Antibody Fv variants against LpdD

The target was the protein LpdD from Lactiplantibacillus plantarum.

Target sequence: MATFTTEQAGYQMQAILQVIGYDLLIVVTGGTNPHIGDVTTLTASTVPETVKFPSHDGRFHKDNFISERMAKRIQRYLAGSCTITAGIHVNQITKAQIAAAAPMTDDLSRQIISWLQAHPVQAEKPEYYGQDEQPR

Starting Fv, numbered sequentially along each chain: VH: EVQLVQSGAEVKKPGESLKISCKGSGYNFLVRYIGWVRQMPGKGLEWMGDISAYYGDAYYSEKFKVQVTISADKSISTAYLQWSSLKASDTAMYYCARINRNKGAALDYWGQGTLVTVSS VL: DIVMTQTPLSLSVTPGQPASISCRSSQSPVLSYGKTSRHWYLQKPGQSPQLLIYEDSKRAEGVPDRFSGSGSGTDFTLKISRVEAEDVGVYYCMQYRNVLFTFGQGTKVEIK

Folding the sequences together gives this model.
Amino acid sequence: MATFTTEQAGYQMQAILQVIGYDLLIVVTGGTNPHIGDVTTLTASTVPETVKFPSHDGRFHKDNFISERMAKRIQRYLAGSCTITAGIHVNQITKAQIAAAAPMTDDLSRQIISWLQAHPVQAEKPEYYGQDEQPR
Amino acid sequence: EVQLVQSGAEVKKPGESLKISCKGSGYNFLVRYIGWVRQMPGKGLEWMGDISAYYGDAYYSEKFKVQVTISADKSISTAYLQWSSLKASDTAMYYCARINRNKGAALDYWGQGTLVTVSS
Amino acid sequence: DIVMTQTPLSLSVTPGQPASISCRSSQSPVLSYGKTSRHWYLQKPGQSPQLLIYEDSKRAEGVPDRFSGSGSGTDFTLKISRVEAEDVGVYYCMQYRNVLFTFGQGTKVEIK
Repeated sequence: MATFTTEQAGYQMQAILQVIGYDLLIVVTGGTNPHIGDVTTLTASTVPETVKFPSHDGRFHKDNFISERMAKRIQRYLAGSCTITAGIHVNQITKAQIAAAAPMTDDLSRQIISWLQAHPVQAEKPEYYGQDEQPR
Repeated sequence: EVQLVQSGAEVKKPGESLKISCKGSGYNFLVRYIGWVRQMPGKGLEWMGDISAYYGDAYYSEKFKVQVTISADKSISTAYLQWSSLKASDTAMYYCARINRNKGAALDYWGQGTLVTVSS
Repeated sequence: DIVMTQTPLSLSVTPGQPASISCRSSQSPVLSYGKTSRHWYLQKPGQSPQLLIYEDSKRAEGVPDRFSGSGSGTDFTLKISRVEAEDVGVYYCMQYRNVLFTFGQGTKVEIK
């Protein structure tokens, strides 16, 4: 499990990366009231799909821009399936904080890509047995 | 019946621009990437780069990233390879190929090739 | 960068005899969905390349069973149990790794 952070315009976003075999679960949260606002699912070869959750007051959040933006940037680096949740809420969000969400998402995506490239899933290496050797 | 059909052969002069095409049919164009491969006369295959049909986002090999532009128009299931200023050294056969990541990123279908000849 | 070394670079075979082509990568394969990303292509004279073997050992659709592949460590091998006239052409190995596609130099197979 790995954790990545980014901070701009007076708030932080965090991505938690859980690796499950060659599949990924990514949880993006940020601001004063982190939550799960949406889920985006993809593989390296599927069209991504997004499900939005209603807010507790019946409105849909726009967290899908975060998860979908991240999906676009990481897709070619996937070795399996990927699930991305996003839940970012900043009380009385300013125009600068809204504008910062895109570069903050790109920063988290860059950190995740760097981590994935440093931790590839290796193929099994064969072990050579001598003519009379047997596996232990 | 997966097919990749490329635009026809081109004869150009140095300094001219060119855009060649690769149209996919017989599959969901959006779920596969399209790659471009160069074959210089009498030489082997060289990977140039690829594009996500869905996102339109291209990735280039280091050798080619400043020499060409790869793009796509998903509304007509077509990928493009483009030069702003051709050189004689761009004379080659250019193939498009479909990348199948469910088969380990094998190039499972290839276009017929587009011969580009650049001479003064 | 990955270096793919293909051996031999040319091969002249009597019809009906076996042939073997090897490819060595400078880096171990990376799994995608538990699968290796190493493949073989055949380019017959005057034609586009075509997928022959994928994921080390799986035959592409329409490929005769005289073609087989195997992989071990950084090496992978294509074998033709009985070479036929229609098998002439240039054989390329390829590895996909870290979003990069790398071809071997090619092996020209001819009938003697």

All structures and outcomes were computed from models of the binding interface rather than measured.

1. With heavy-chain V31N/A58D and light-chain P29Y/Y33L, the predicted interaction was essentially unaffected, and the starting design remained the current lead. Light-chain Y33 had hydrogen-bonded to the backbone of target A79 and G80, whereas leucine only grazed that loop. New heavy-chain bonds to the backbone of target A44 and R76 may have compensated.

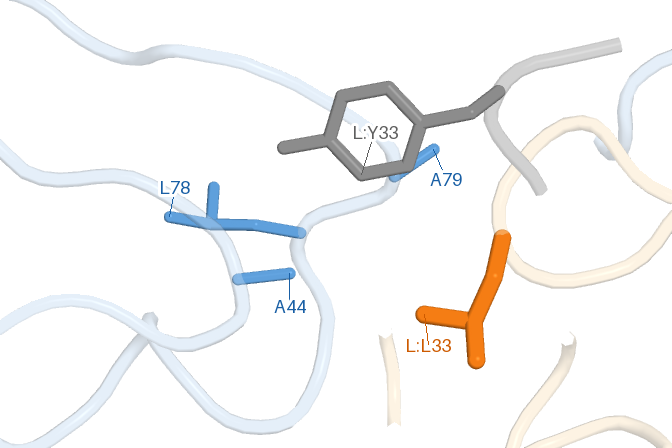
Light-chain Y33L is shown with the old binder overlaid on the new pose, the old side chain gray, the new orange, and target A44, L78 and A79 blue. Each close-up shows one of several predicted models, with close polar atoms joined by dashes; some don't hold up in repeat predictions, and the text doesn't count them.

2. When heavy-chain L30F/Y55W/N102T and light-chain Y33T were introduced, predicted binding weakened sharply. Heavy-chain Y55 had rested against target P48, K72 and Q75, and heavy-chain N102 had hydrogen-bonded to target S45. The variant could not be placed reliably, leaving the cause unresolved.

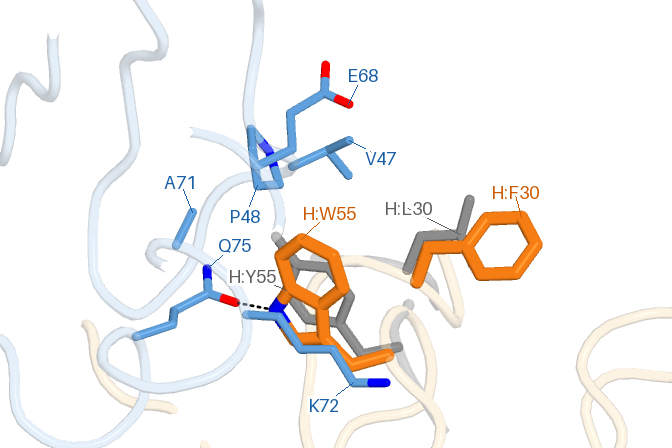
Heavy-chain L30F/Y55W is shown with target V47, P48, K72 and Q75.

3. In the model, heavy-chain V31L/R32S rendered the binder less sticky toward the target. Leucine brushed target S45 and V47 as valine had, while serine gave up a marginal contact with target S45. The cost may have been indirect, since heavy-chain D57 lost its salt bridge to target R76 and heavy-chain Y33 its hydrogen bond to target Q75.

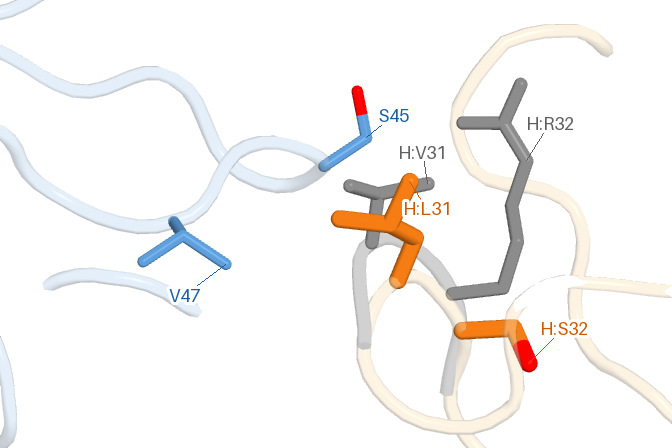
Heavy-chain V31L/R32S is shown with target S45 and V47.

4. Next came heavy-chain V31H/D57W, which greatly worsened predicted binding. Heavy-chain D57 had formed a salt bridge with target R76, which an uncharged tryptophan cannot do. That loss plausibly mattered, although the edits were not separated and no dependable complex emerged.

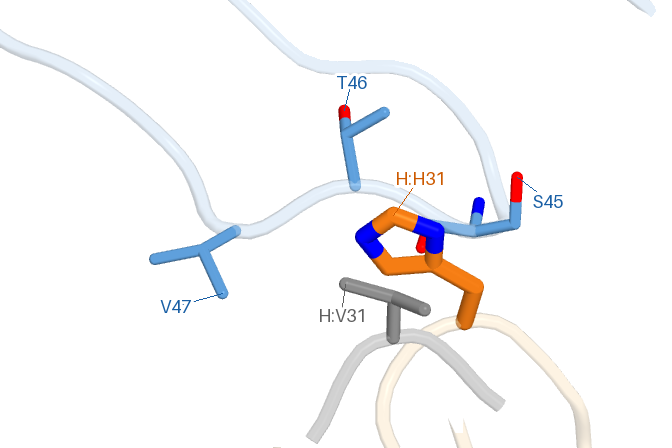
Heavy-chain V31H is shown with target S45, T46 and V47.

5. With heavy-chain R101D and light-chain S28T, the modelled interaction suffered severely. Heavy-chain R101 had lain against target A44 and hydrogen-bonded to the backbone of target R76. A short carboxylate probably could do neither, but the variant's placement was too uncertain to confirm this.

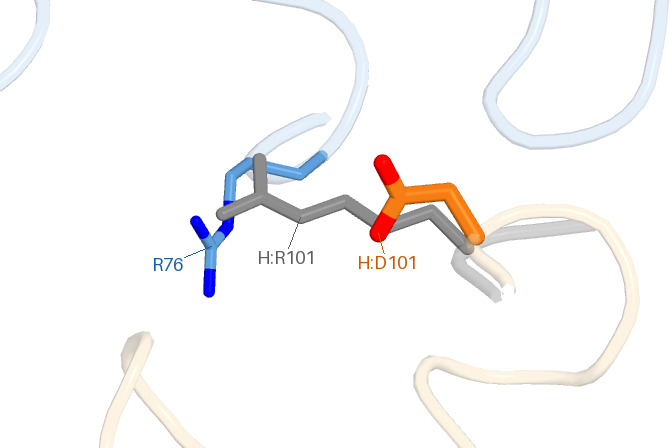
Heavy-chain R101D is shown with target R76, the old binder overlaid on the new pose.

6. When heavy-chain D57G and light-chain Y33R/R97Y/V99A were introduced, predicted binding fell steeply. Glycine removed a carboxylate paired with target R76, and alanine shortened a side chain touching target R76 and Y77. Either could have contributed, as could the other edits, and the new contacts remained undetermined.

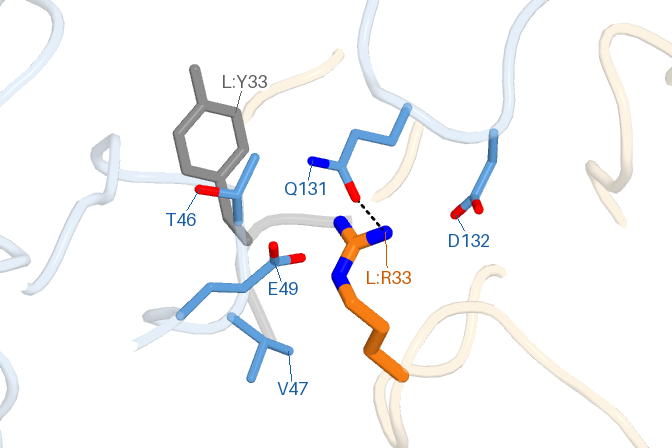
Light-chain Y33R is shown with target T46, V47, E49, Q131 and D132, the old binder overlaid on the new pose.

7. Heavy-chain R101Y alone rendered the modelled binder far less sticky toward the target. No trustworthy arrangement replaced the arginine's contacts with target A44 and R76, suggesting that tyrosine could not stand in for it in this sequence background.

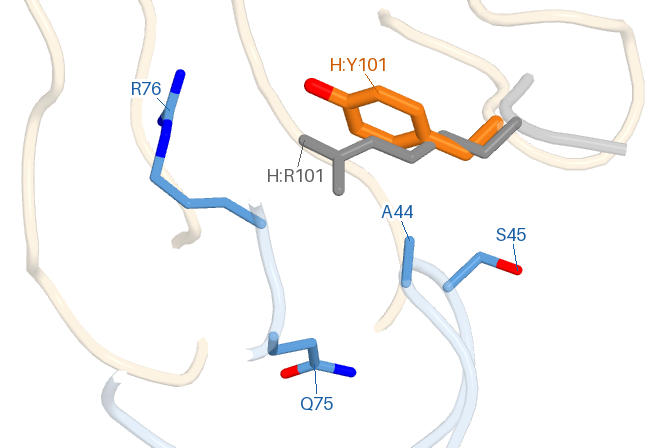
Heavy-chain R101Y is shown with target A44, S45, Q75 and R76.

8. This trial combined heavy-chain Y33F and light-chain P29L, which improved predicted binding and became the current lead. Phenylalanine lost the hydrogen bond to target Q75 but lay against both Q75 and R76, while leucine relinquished proline's contacts with target A123. Heavy-chain L30 and V31 also settled against target S45 to V47. This added packing may have outweighed the losses, though neither edit could be credited alone.

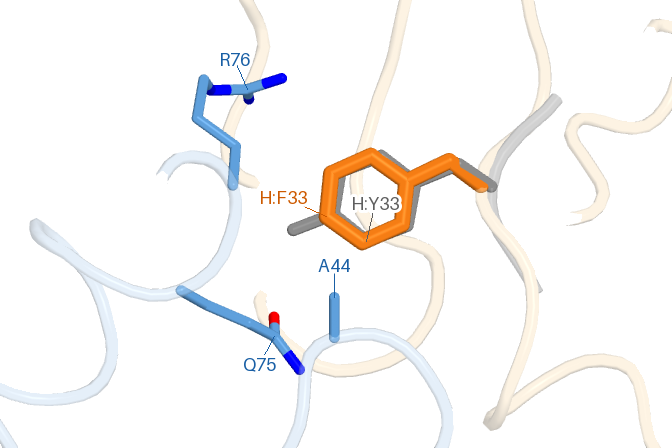
Heavy-chain Y33F is shown with target A44, Q75 and R76.

9. The computed interaction between the target and the light-chain Y33R/V99A variant suffered heavily. In the current lead, the tyrosine had covered target A44, L78 and A79, and the valine target R76 and Y77. Adding charge at a nonpolar patch and trimming the valine were both plausible liabilities, but no reliable structure distinguished them.

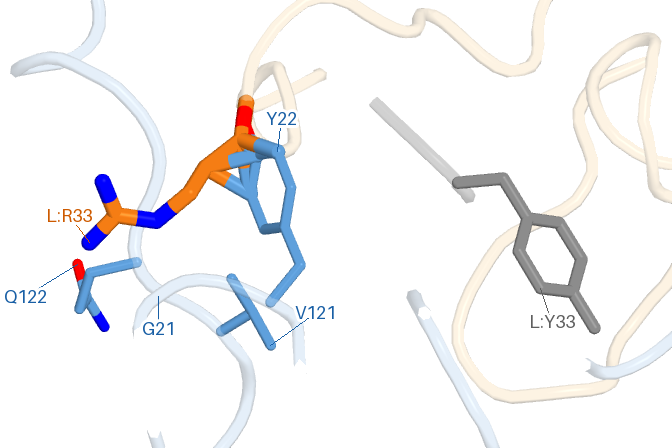
Light-chain Y33R is shown with target G21, Y22, V121 and Q122, the old binder overlaid on the new pose.

10. When heavy-chain Y55F was introduced, predicted binding improved, and the edit was carried forward. Both rings contacted target P48, A71, K72 and Q75, so the contacts alone did not explain the gain. This patch, rich in aliphatic carbon, may prefer a ring with no hydroxyl to desolvate.

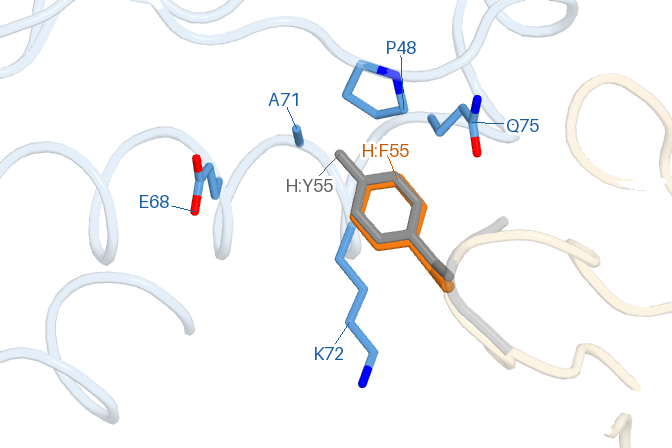
Heavy-chain Y55F is shown with target P48, A71, K72 and Q75.

11. In the prediction, light-chain S32R left the binder about as sticky as before, and it was not retained. Arginine reached target Q117, where serine had lacked a stable partner. However, heavy-chain R101 lost a bond to the backbone of target L78 and approached the likewise positive target R76, perhaps cancelling any benefit.

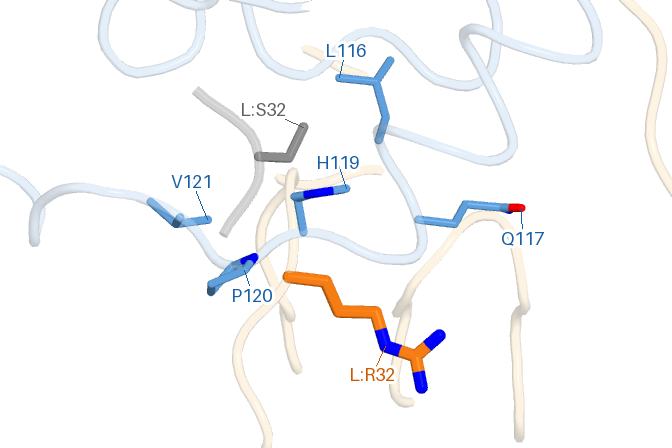
Light-chain S32R is shown with target L116, Q117 and H119, the old binder overlaid on the new pose.

12. Next came heavy-chain S52G with light-chain Y33M, which left predicted binding little changed and was set aside. Glycine forfeited a hydrogen bond to target Q75. Methionine preserved the contact with target A79, adding a backbone bond there and packing against G80, consistent with this loop accepting another hydrophobic residue.

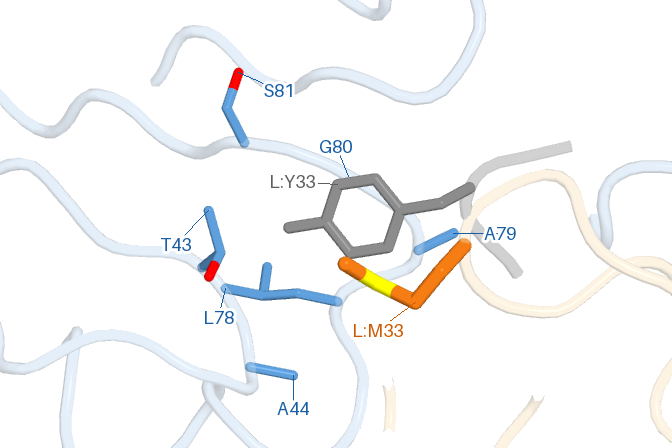
Light-chain Y33M is shown with target L78, A79 and G80.

13. With heavy-chain R101Y and light-chain L31S, the predicted interaction suffered greatly. The leucine had lacked a steady contact in the current lead, whereas the arginine had bonded to the backbone of target R76 and L78. Uncompensated loss of those bonds was the likelier cause, although the new complex was poorly defined.

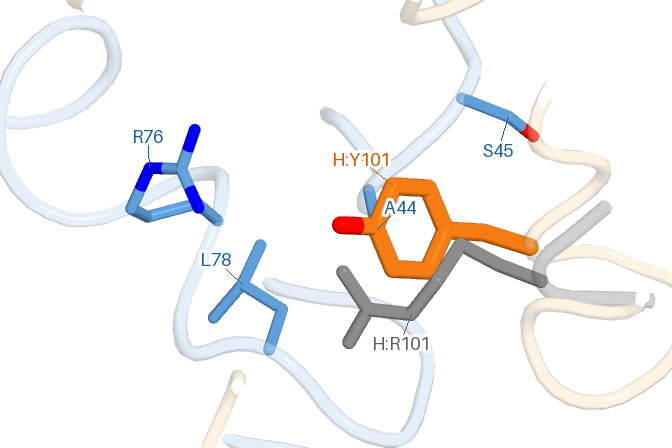
Heavy-chain R101Y is shown with target A44, S45, R76 and L78.

14. When heavy-chain F33Y/R101Y/N102D and light-chain G34V were introduced, predicted binding improved, and this variant became the current lead. Heavy-chain Y33 regained its hydrogen bond to target Q75, heavy-chain Y101 lay against target A44 and R76, and heavy-chain D102 kept the bond to target S45. Light-chain V34 added packing against target Y77, L116 and Q117 that glycine had not supplied. The accompanying edits apparently made heavy-chain Y101 acceptable, but their contributions were not isolated.

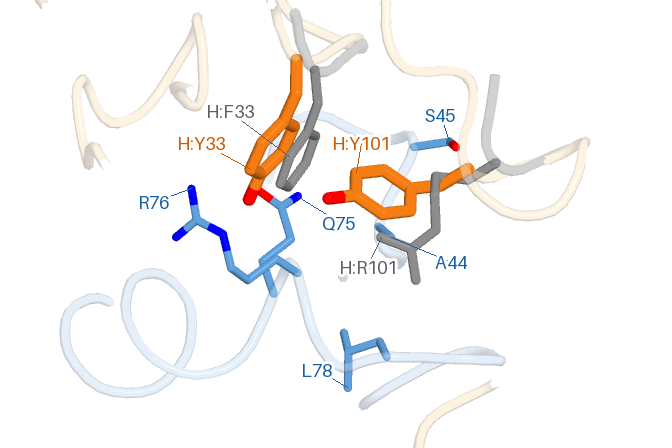
Heavy-chain F33Y/R101Y is shown with target A44, S45, Q75 and R76.

15. Heavy-chain L30M rendered the modelled binder neither appreciably more nor less sticky, and was not kept. Methionine only skimmed target V47, against which leucine had packed. New hydrogen bonds from heavy-chain R32 and D102 to target Q131 may have offset the looser fit.

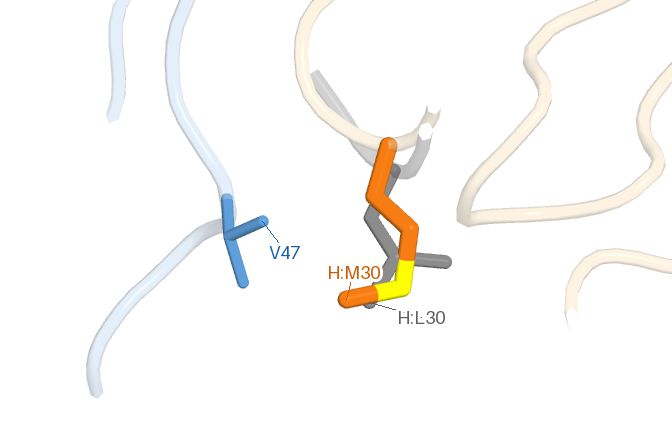
Heavy-chain L30M is shown with target V47.

16. This trial combined heavy-chain S52F/F55Y and light-chain L31A/V99A, which made predicted binding much worse. Both alanines retained their predecessors' partners, and heavy-chain F52 made only glancing contact. Heavy-chain Y55 hydrogen-bonded to target Q75 but no longer packed against it or A71, while heavy-chain L30 and V31 lost their packing along target S45 to V47. A poorer heavy-chain fit was therefore a possible explanation.

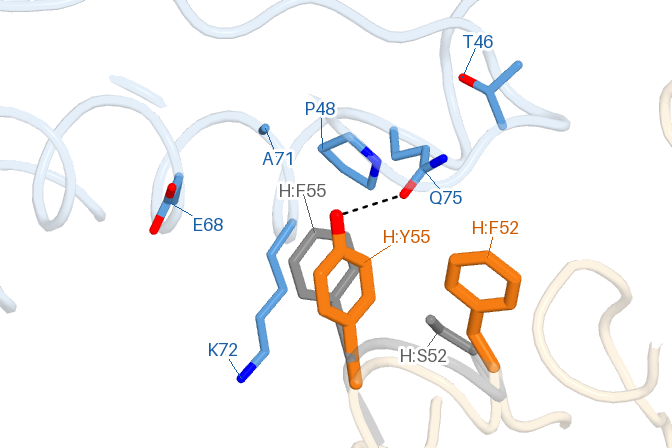
Heavy-chain S52F/F55Y is shown with target T46, P48, A71, K72 and Q75.

17. With heavy-chain Y33R/F55Y/D102G and light-chain V99A, the computed interaction deteriorated sharply. Arginine put a positive charge at a position that had faced target R76, and glycine removed a side chain bonded to target S45. Repulsion and lost bonding remained conjectures, because the binder had no well-defined position.

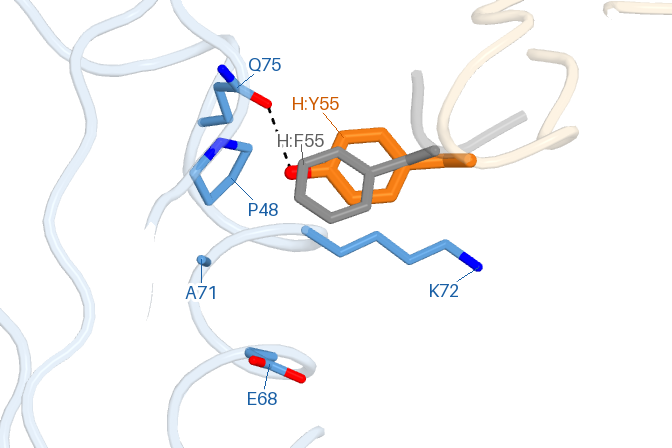
Heavy-chain F55Y is shown with target P48, A71, K72 and Q75.

18. When heavy-chain F55L/Y101H was introduced, predicted binding weakened, and the current lead stood. Leucine gained a backbone hydrogen bond to target K72 but lost target A71, while histidine kept target A44 but lost R76. The smaller side chains probably covered these surfaces less fully, and the loss of a salt bridge between heavy-chain D57 and target R73 may have added to the cost.

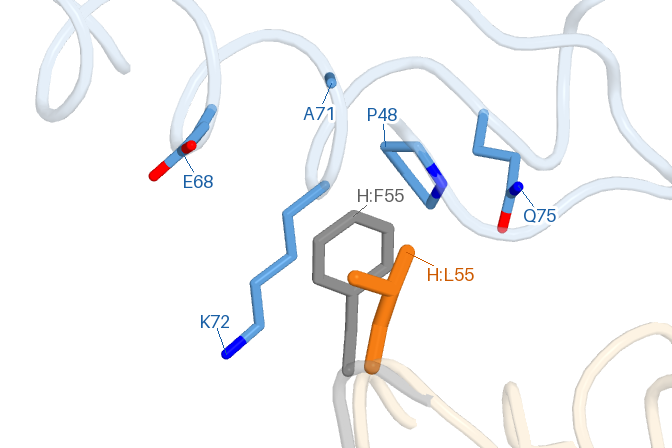
Heavy-chain F55L is shown with target P48, A71, K72 and Q75.

The best design overall was that of trial 14, which had a confidently modelled interface and was predicted to bind far better than the start. It carried heavy-chain Y55F/R101Y/N102D and light-chain P29L/G34V, with heavy-chain position 33 returned to tyrosine.

Final Fv: VH: EVQLVQSGAEVKKPGESLKISCKGSGYNFLVRYIGWVRQMPGKGLEWMGDISAYFGDAYYSEKFKVQVTISADKSISTAYLQWSSLKASDTAMYYCARINYDKGAALDYWGQGTLVTVSS VL: DIVMTQTPLSLSVTPGQPASISCRSSQSLVLSYVKTSRHWYLQKPGQSPQLLIYEDSKRAEGVPDRFSGSGSGTDFTLKISRVEAEDVGVYYCMQYRNVLFTFGQGTKVEIK

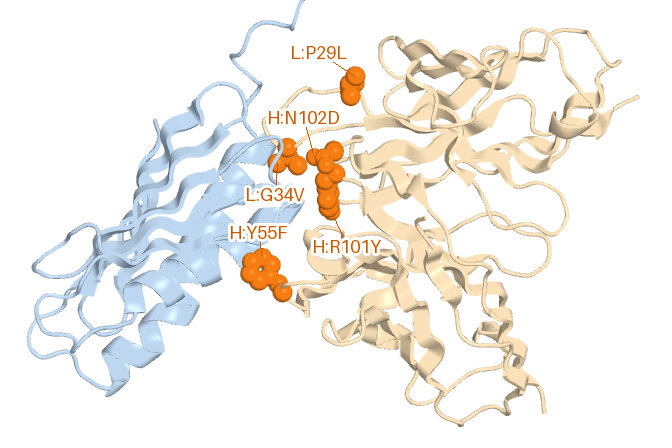
The whole final complex is shown with the target pale blue, the binder pale orange and side chains differing from the start as orange spheres.

Taken together, the predictions favored a binder that surrounded target R76 with acidic and aromatic side chains. Heavy-chain D50 and D57 supplied salt bridges, while heavy-chain Y33, Y59 and Y101 and light-chain V99 supplied packing. Heavy-chain position 101 depended on context, accepting tyrosine only alongside heavy-chain F33Y/N102D and light-chain G34V. The clearest single gain came from phenylalanine in place of tyrosine at heavy-chain position 55, against target P48, A71, K72 and Q75.

Around this centre, the predictions favored nonpolar packing from heavy-chain L30, V31 and Y54 along target S45 to P48, and a hydrogen-bonding partner for target S45 at heavy-chain position 102. In the best design, light-chain Y33 and V34 added hydrophobic contact around target L116, and the backbone of light-chain L31 paired with target V121.

The predictions argued against removing the acid at heavy-chain position 57, placing arginine at position 33 of either chain, introducing aspartate at heavy-chain position 101, or shortening light-chain V99 to alanine. Each appeared only in combination with other edits, so these cautions remained inferences.